# A nanobody interface with a bacterial MoaD/ThiS family protein

The target, a bacterial MoaD/ThiS family protein or one domain of it: MQIVLRSNFDIAGMQGGDTVELREGASVRSLLDLVAQRCQLTLIDSKSGQIKGSDFTIILNGKEYPFWPQGLATPLQDADVVQILVMPLAGG

The starting nanobody: EVQLLESGGGLVQAGDSLRLSCAASGRTDDLVLTGWFRQAPGKEREFVAAISSSGGSTYYADSVKGRFTISRDNAKNTVYLQMNSLKPEDTAIYYCAAALLAITKGVYSPGIYDYWGQGTQVTVSS

Backbone model:
Amino acid sequence: MQIVLRSNFDIAGMQGGDTVELREGASVRSLLDLVAQRCQLTLIDSKSGQIKGSDFTIILNGKEYPFWPQGLATPLQDADVVQILVMPLAGG
Amino acid sequence: EVQLLESGGGLVQAGDSLRLSCAASGRTDDLVLTGWFRQAPGKEREFVAAISSSGGSTYYADSVKGRFTISRDNAKNTVYLQMNSLKPEDTAIYYCAAALLAITKGVYSPGIYDYWGQGTQVTVSS
Repeated sequence: MQIVLRSNFDIAGMQGGDTVELREGASVRSLLDLVAQRCQLTLIDSKSGQIKGSDFTIILNGKEYPFWPQGLATPLQDADVVQILVMPLAGG
Repeated sequence: EVQLLESGGGLVQAGDSLRLSCAASGRTDDLVLTGWFRQAPGKEREFVAAISSSGGSTYYADSVKGRFTISRDNAKNTVYLQMNSLKPEDTAIYYCAAALLAITKGVYSPGIYDYWGQGTQVTVSS
């Protein structure tokens, strides 16, 4: 399964955007866990199981994380577009 | 857990051919990219070739294009490297590597590969 991954920071030499191959049936959580491991980041708060929204914004096909009906369990499909944006200053 | 087992290495003469195999076992369903790296004495590990699990994408280092062919047998969970027209410069330990996430521009980097085999020696004499 191929998706488009965009970011405002480097992901393993990707430099802002690239096509990414994942296993069939991967969820958004699966993708974020792999990205977090490769970039040595913590994207998901271990206590709440939610995105660390003060540090990151995650967008799936133009829709921000809080508005996905299935949350992080949302299954990815071929040609989906995922954006991961680091918040430069967290007010808060 | 994934285990990768290389085979097919050996001693050959310049101009000969060899076929390397990489058999994957364990939780192989999540693998999306399998490839080959090599390391000559005193040198850093370098990319040789890679193939996607679908078989739709293949990647080659410039130094092996036209001489080496990567392929896969999905039924056997095995990736092959056919090495033709071998040169003494191809002498190295060849490592199989596999990844759970393949970023297209990063496939040449050892850092994207999650699993590694123990390597198989290929020696090409003049």

Residues are numbered sequentially along each chain, so the nanobody's positions do not follow an antibody numbering scheme. The site combines a stretch of target strand, G17 to L22, with a helical surface bearing L31, L34, Q37 and R38. At its margins lie the target's loop residues I11 to M14 and R23.

The nanobody approaches mainly through CDR3. Its L100 and L101 lie against the target's nonpolar side chains, A102 and T104 make backbone hydrogen bonds along the strand, I103 reaches the target's I11, M14, D18 and V20, and K105 meets D18. Further along the loop, I112 and D114 engage the target's R38. From CDR1, V32 rests against the target's E21 and L22, and D30 forms a salt bridge with R23.

All structures here are models, and every gain or loss in binding is a computed prediction that has not been measured. Each design makes one swap in the nanobody and is compared with the incumbent, the best design up to that point.

## CDR3 across the strand and helix

The first design, L101I, underperforms the starting nanobody in silico. The original leucine sits among the target's V20, L22, L34 and R38, where strand and helix meet, and its backbone forms a hydrogen bond to R38. With isoleucine, the model cannot place the nanobody reliably, so there are no new contacts to compare. The two residues are equally large and similarly hydrophobic, but isoleucine branches closer to the backbone, and that shape may be awkward in the loop as it stands. The starting nanobody remains the incumbent.

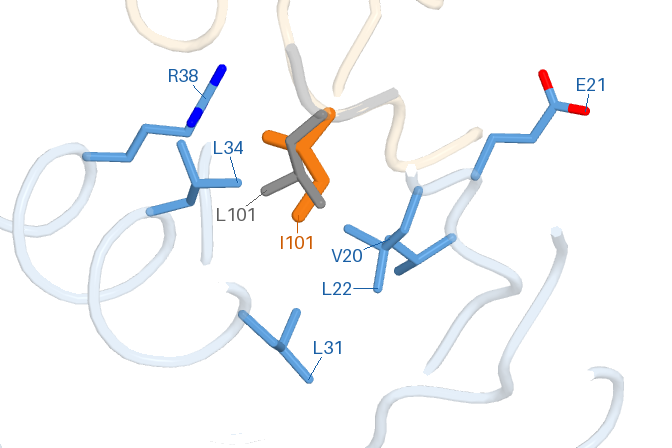
L101I near the target's V20, L22, L34 and R38, with the old side chain in gray, the new one in orange and target residues in blue. Here and below, any dashes link polar atoms that lie close in one sampled model; the discussion ignores those that don't recur across predictions.

With I112T, the design ranks level with the incumbent. Position 112 hydrogen-bonds to the target's R38 through its backbone, and threonine preserves that bond. Like isoleucine, threonine branches at the beta carbon, so it may support the same local conformation despite being smaller and more polar. The swap is not kept.

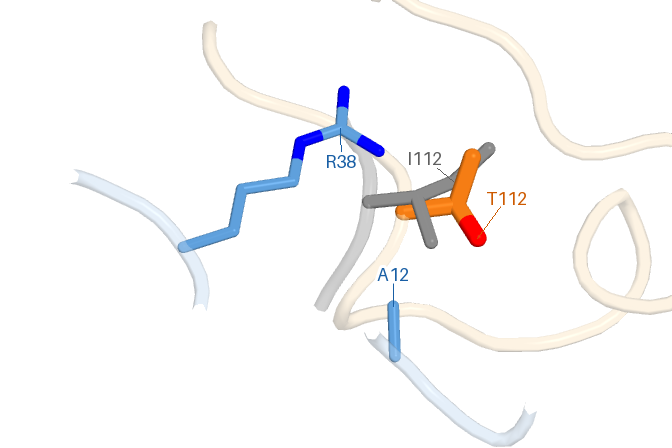
I112T, shown with the target's A12 and R38.

The T104P design outperforms the incumbent in silico. Threonine at this position makes hydrogen bonds with the target's D18 and with the backbone of T19. Proline gives these up and lays its ring against D18. Elsewhere the nanobody's L101 gains contact with the target's L31, while its I103 loses contact with I11. One plausible reading is that proline, by restricting the backbone, holds CDR3 in a shape that seats position 101 better, and that this is worth more than the lost hydrogen bonds. T104P becomes the incumbent.

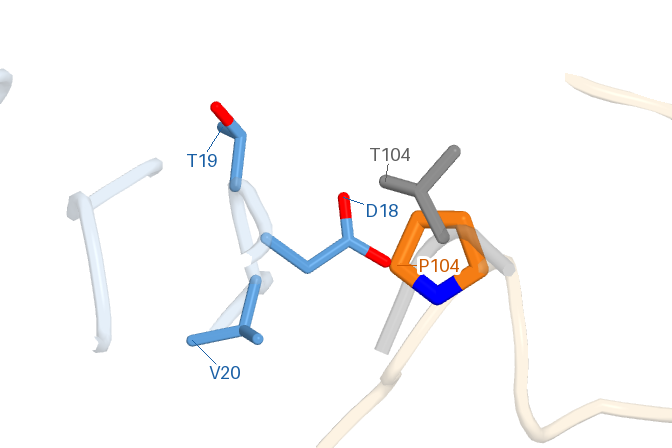
T104P beside the target's D18, T19 and V20.

Adding L100F gives a design that is far inferior by the score. The nanobody's leucine lies against L34 on the target's helix, a simple pairing of aliphatic side chains. With phenylalanine, no dependable bound arrangement emerges. The ring is also hydrophobic, but it is larger, flat and rigid, and it may not fit where the leucine does. L100 stays.

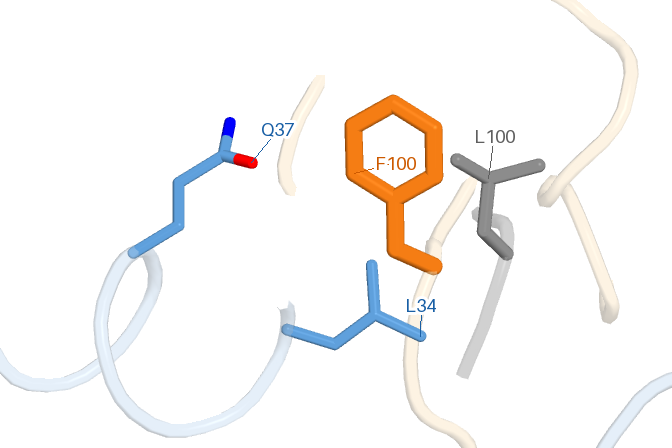
L100F next to the target's L34 and Q37.

G106L neither raises nor lowers the ranking appreciably. In the incumbent, the glycine forms a hydrogen bond between its backbone and that of the target's A12. Leucine trades this for contact with the target's G13 and M14. Its neighbours in the nanobody also give ground: L101 loses the target's L31, P104 loses D18, and K105 loses a hydrogen bond to the backbone of G17. The added surface and these losses appear to cancel, and the glycine is retained.

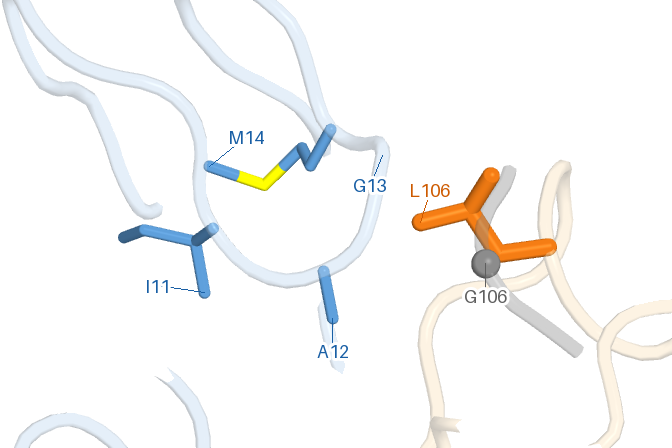
G106L alongside the target's loop residues I11, A12, G13 and M14.

## The nonpolar patch and the neighbouring target loop

The L101E design ranks far lower than the incumbent. By now the nanobody's leucine touches the target's V20, L22, L31, L34 and R38, and the glutamate variant yields no trustworthy model of the complex. An acid might seem a natural partner for R38, but the other surroundings are hydrocarbon. Burying a carboxylate there would strip away its water with little in return, which probably accounts for the result. The swap is discarded.

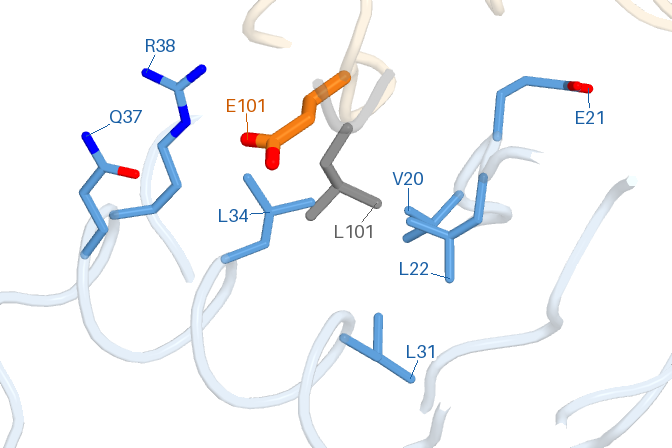
L101E among the target's V20, L22, L31, L34 and R38.

L101I, now made in the presence of T104P, is superior to the incumbent by the score. Isoleucine keeps the leucine's contacts with the target's V20, L22, L34 and R38, but loses both the contact with L31 and the backbone hydrogen bond to R38. The contacts alone therefore do not explain the gain.

The same swap ranked lower in the starting nanobody, and the only sequence difference between the two cases is the proline at 104. It may be that proline sets the loop in a shape that accommodates a beta-branched residue at 101. The preference between leucine and isoleucine thus seems to depend on the rest of CDR3. L101I/T104P is the new incumbent.

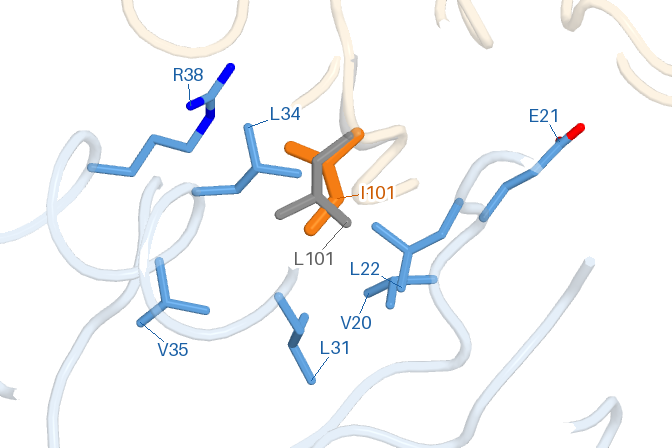
L101I with the target's V20, L22, L31, L34, V35 and R38.

On this background, G106L underperforms in silico. The glycine now only grazes the target's A12. Leucine makes fuller contact with A12, but the nanobody's K105 again loses its hydrogen bond to the backbone of the target's G17. In both designs with leucine here, contact gained at 106 comes with a loss nearby, which suggests that the glycine's small size or flexibility helps the loop to settle. G106 is kept.

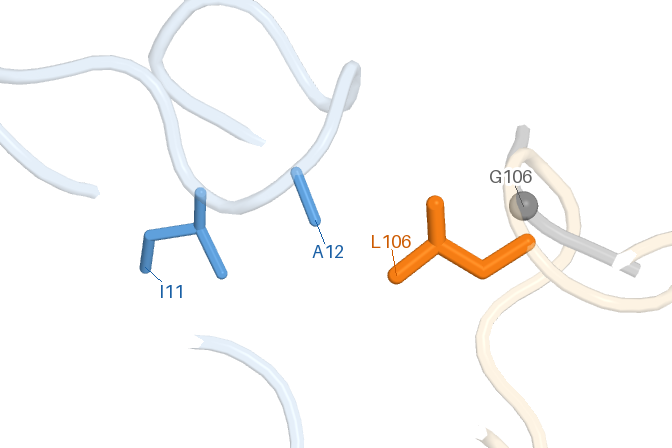
G106L close to the target's I11 and A12.

## The helix face around the target's R38 and L34

D114G ranks far below the incumbent. The nanobody's aspartate forms a salt bridge with the target's R38, and with glycine in its place the model finds no convincing way to dock the two proteins. The likely cost is the loss of the charge partner for that arginine, although glycine may also loosen the base of CDR3. The aspartate stays.

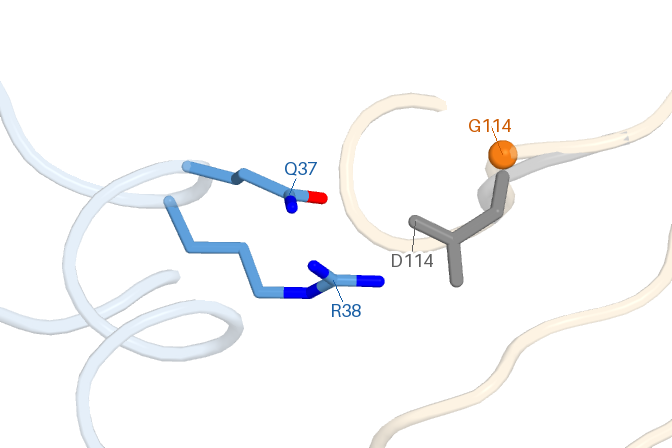
D114G near the target's Q37 and R38, with the variant laid onto the earlier design's pose.

The I112P design is also much inferior by the score. Isoleucine offers its backbone to the target's R38, whereas the proline variant has no reliably predicted position on the target. Even a contact made through the backbone depends on the side chain allowing the right geometry. Proline's ring restricts that geometry and removes the backbone NH, so a constraint that suits position 104 may distort the loop here. The incumbent is unchanged.

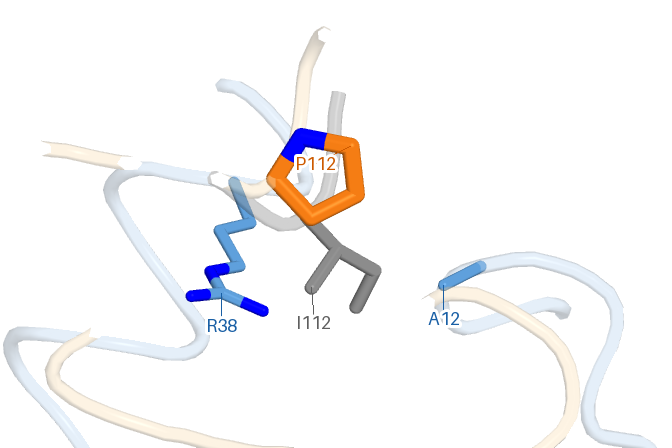
I112P, drawn with the target's A12 and R38.

Made on L101I/T104P, L100F again underperforms by a wide margin in silico. The leucine's contact with the target's L34 gives way, as before, to a complex too uncertain to interpret. Changing the adjacent residue to isoleucine has evidently not made the aromatic ring acceptable, and the swap is dropped.

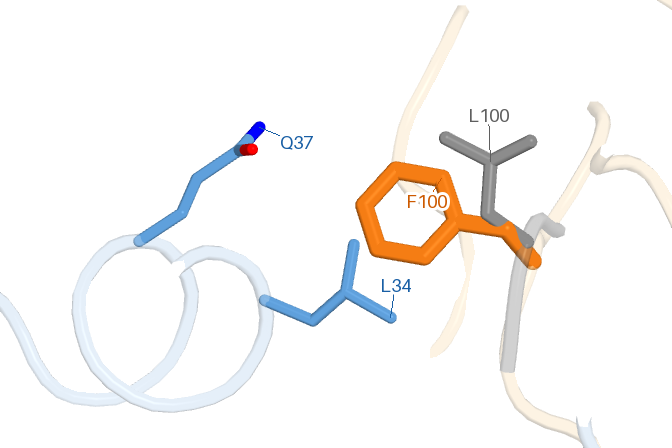
L100F facing the target's L34 and Q37.

L100I ranks far lower as well. Isoleucine has the same volume as the leucine that meets the target's L34, yet the model again fails to settle on a binding mode. Excess bulk cannot explain both this result and those with phenylalanine. A reading that fits both residues is that position 100 needs leucine's particular shape, whether to meet the helix or to support CDR3 itself. Leucine is retained.

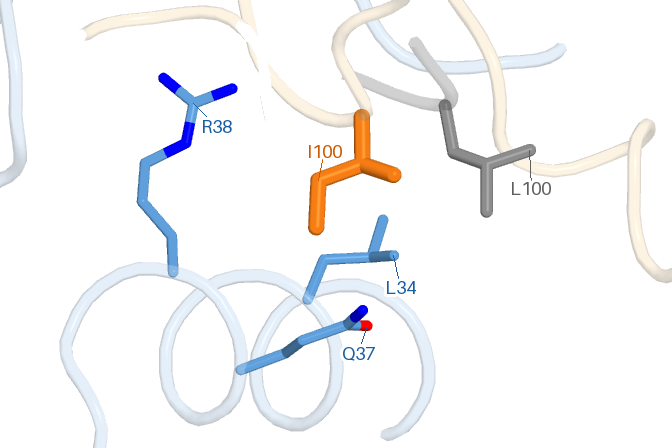
L100I with the target's L34, Q37 and R38.

## The strand edge, CDR1 and the periphery

The A102L design outperforms the incumbent in silico. Alanine pairs its backbone with that of the target's E21 through a hydrogen bond. Leucine preserves this bond and also lies against E21. Although glutamate ends in a charge, its stem is hydrocarbon and can support a nonpolar neighbour. The predicted gain probably comes from covering more of the target without disturbing the backbone pairing. L101I/A102L/T104P becomes the incumbent.

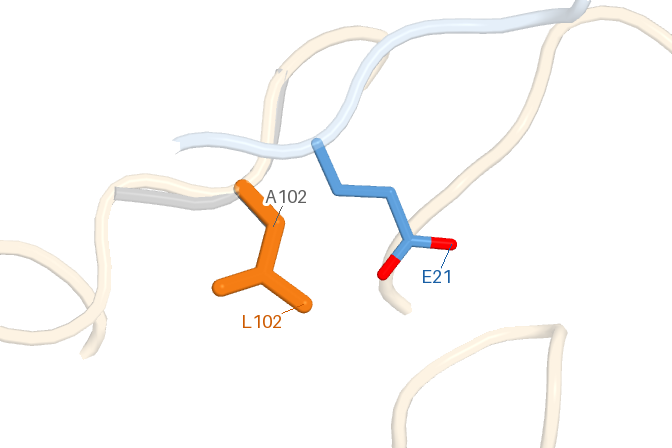
A102L beside the target's E21.

Y108R leaves the ranking essentially where it was. Neither the tyrosine nor the arginine at this CDR3 position makes lasting contact with the target. A large change in chemistry has little effect, presumably because neither side chain takes part in the interface. The tyrosine is kept.

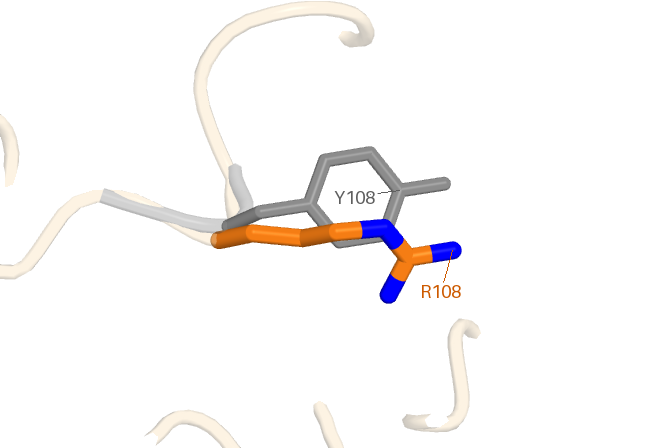
Y108R, with no target residue close enough to be drawn.

In CDR1, D29G performs on a par with the incumbent in silico. The aspartate has only marginal contact with the target's R23, and the same is true of glycine. The salt bridge to R23 comes from the nanobody's adjacent D30, so the charge at 29 appears dispensable. The swap is not adopted.

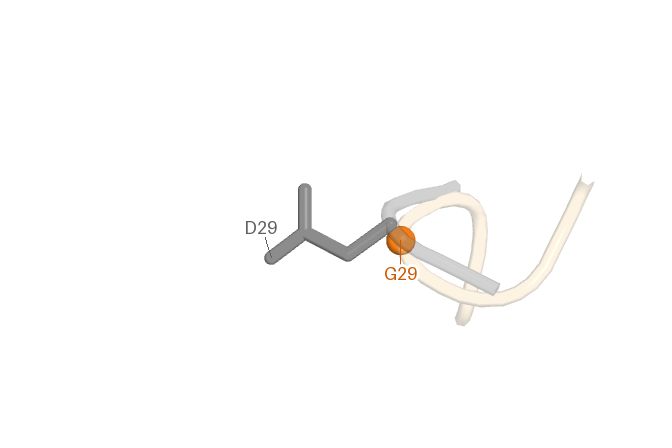
D29G, with no target residue near enough to appear.

V32S produces a design that is greatly inferior by the score. The nanobody's valine rests against the target's E21 and L22, and with serine the predicted placement becomes unreliable. Serine is smaller and polar, so it probably cannot supply the nonpolar surface that valine presents to this end of the strand. V32 remains.

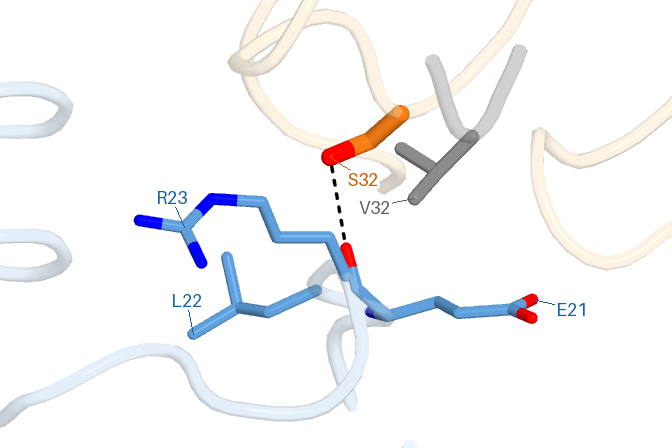
V32S next to the target's E21, L22 and R23.

Back in CDR3, I112D ranks much lower than the incumbent. The isoleucine's backbone hydrogen-bonds to the target's R38, but the aspartate variant gives no credible complex, even though its charge could in principle complement the arginine. Threonine was tolerated here on the starting background, while proline and aspartate are not on later ones. This pattern suggests that an uncharged, beta-branched residue maintains the loop geometry that R38 requires. Isoleucine is kept.

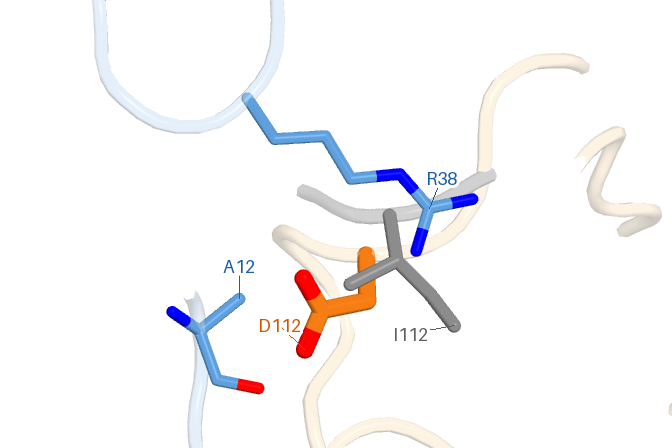
I112D in the vicinity of the target's A12 and R38.

With D29Q, the design is about equal to the incumbent by the score. Glutamine, like the aspartate it replaces, merely brushes the target's R23. Together with the glycine result, this suggests that neither charge nor length matters much at position 29. The incumbent stands.

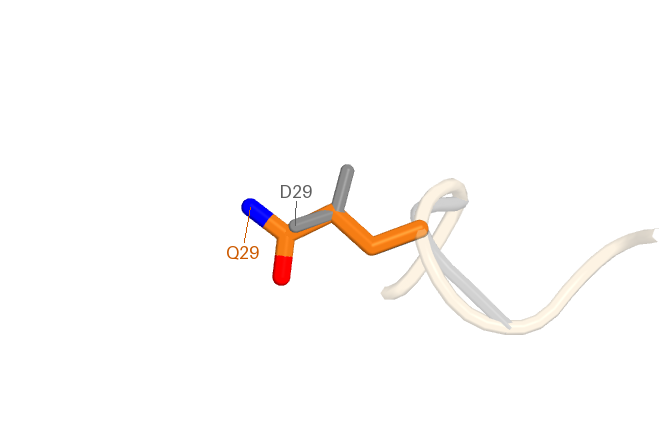
D29Q, with no target residue within drawing range.

## The interface as a whole

The best design overall is L101I/A102L/T104P. It ranks far higher than the starting nanobody, and its predicted interface is of moderate confidence.

Its sequence is: EVQLLESGGGLVQAGDSLRLSCAASGRTDDLVLTGWFRQAPGKEREFVAAISSSGGSTYYADSVKGRFTISRDNAKNTVYLQMNSLKPEDTAIYYCAAALILIPKGVYSPGIYDYWGQGTQVTVSS

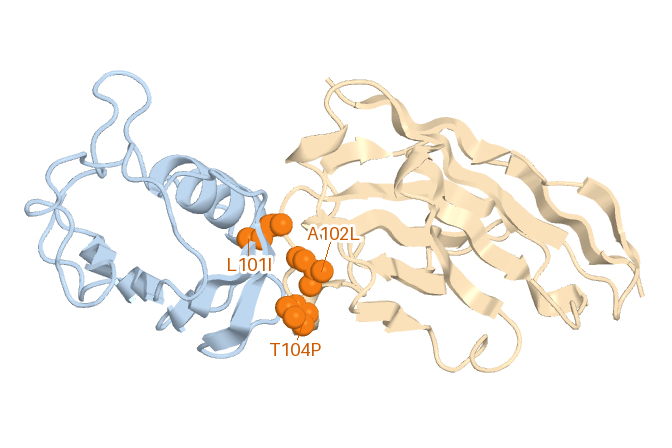
The whole final complex, with the target in pale blue, the nanobody in pale orange and the side chains that differ from the start as orange spheres.

The predictions favor a binder that covers the nonpolar patch between the target's strand and helix with closely fitted aliphatic side chains. Position 100 prefers leucine against the target's L34. Position 101 prefers a hydrophobic residue among V20, L22, L34 and R38, with isoleucine ahead of leucine once proline occupies 104. Along the strand, the models favor leucine at 102, which keeps the backbone bond to the target's E21 while adding side-chain contact, proline at 104 against D18, and valine at 32 against E21 and L22.

The target's R38 is best served by aspartate at 114 and by the backbone of an uncharged, beta-branched residue at 112. The final model also pairs the binder's D30 with the target's R23, I103 with M14 and V20, and K105 with M14, although no swap tests these positions. Positions 29 and 108 appear tolerant, and leucine at 106 offers no advantage over glycine.

The predictions argue against phenylalanine or isoleucine at 100, an acid at 101, serine at 32, proline or aspartate at 112, and removal of the aspartate side chain at 114. They also favor judging each swap in the loop that will carry it, since the same residue can rank lower in one CDR3 background and higher in another.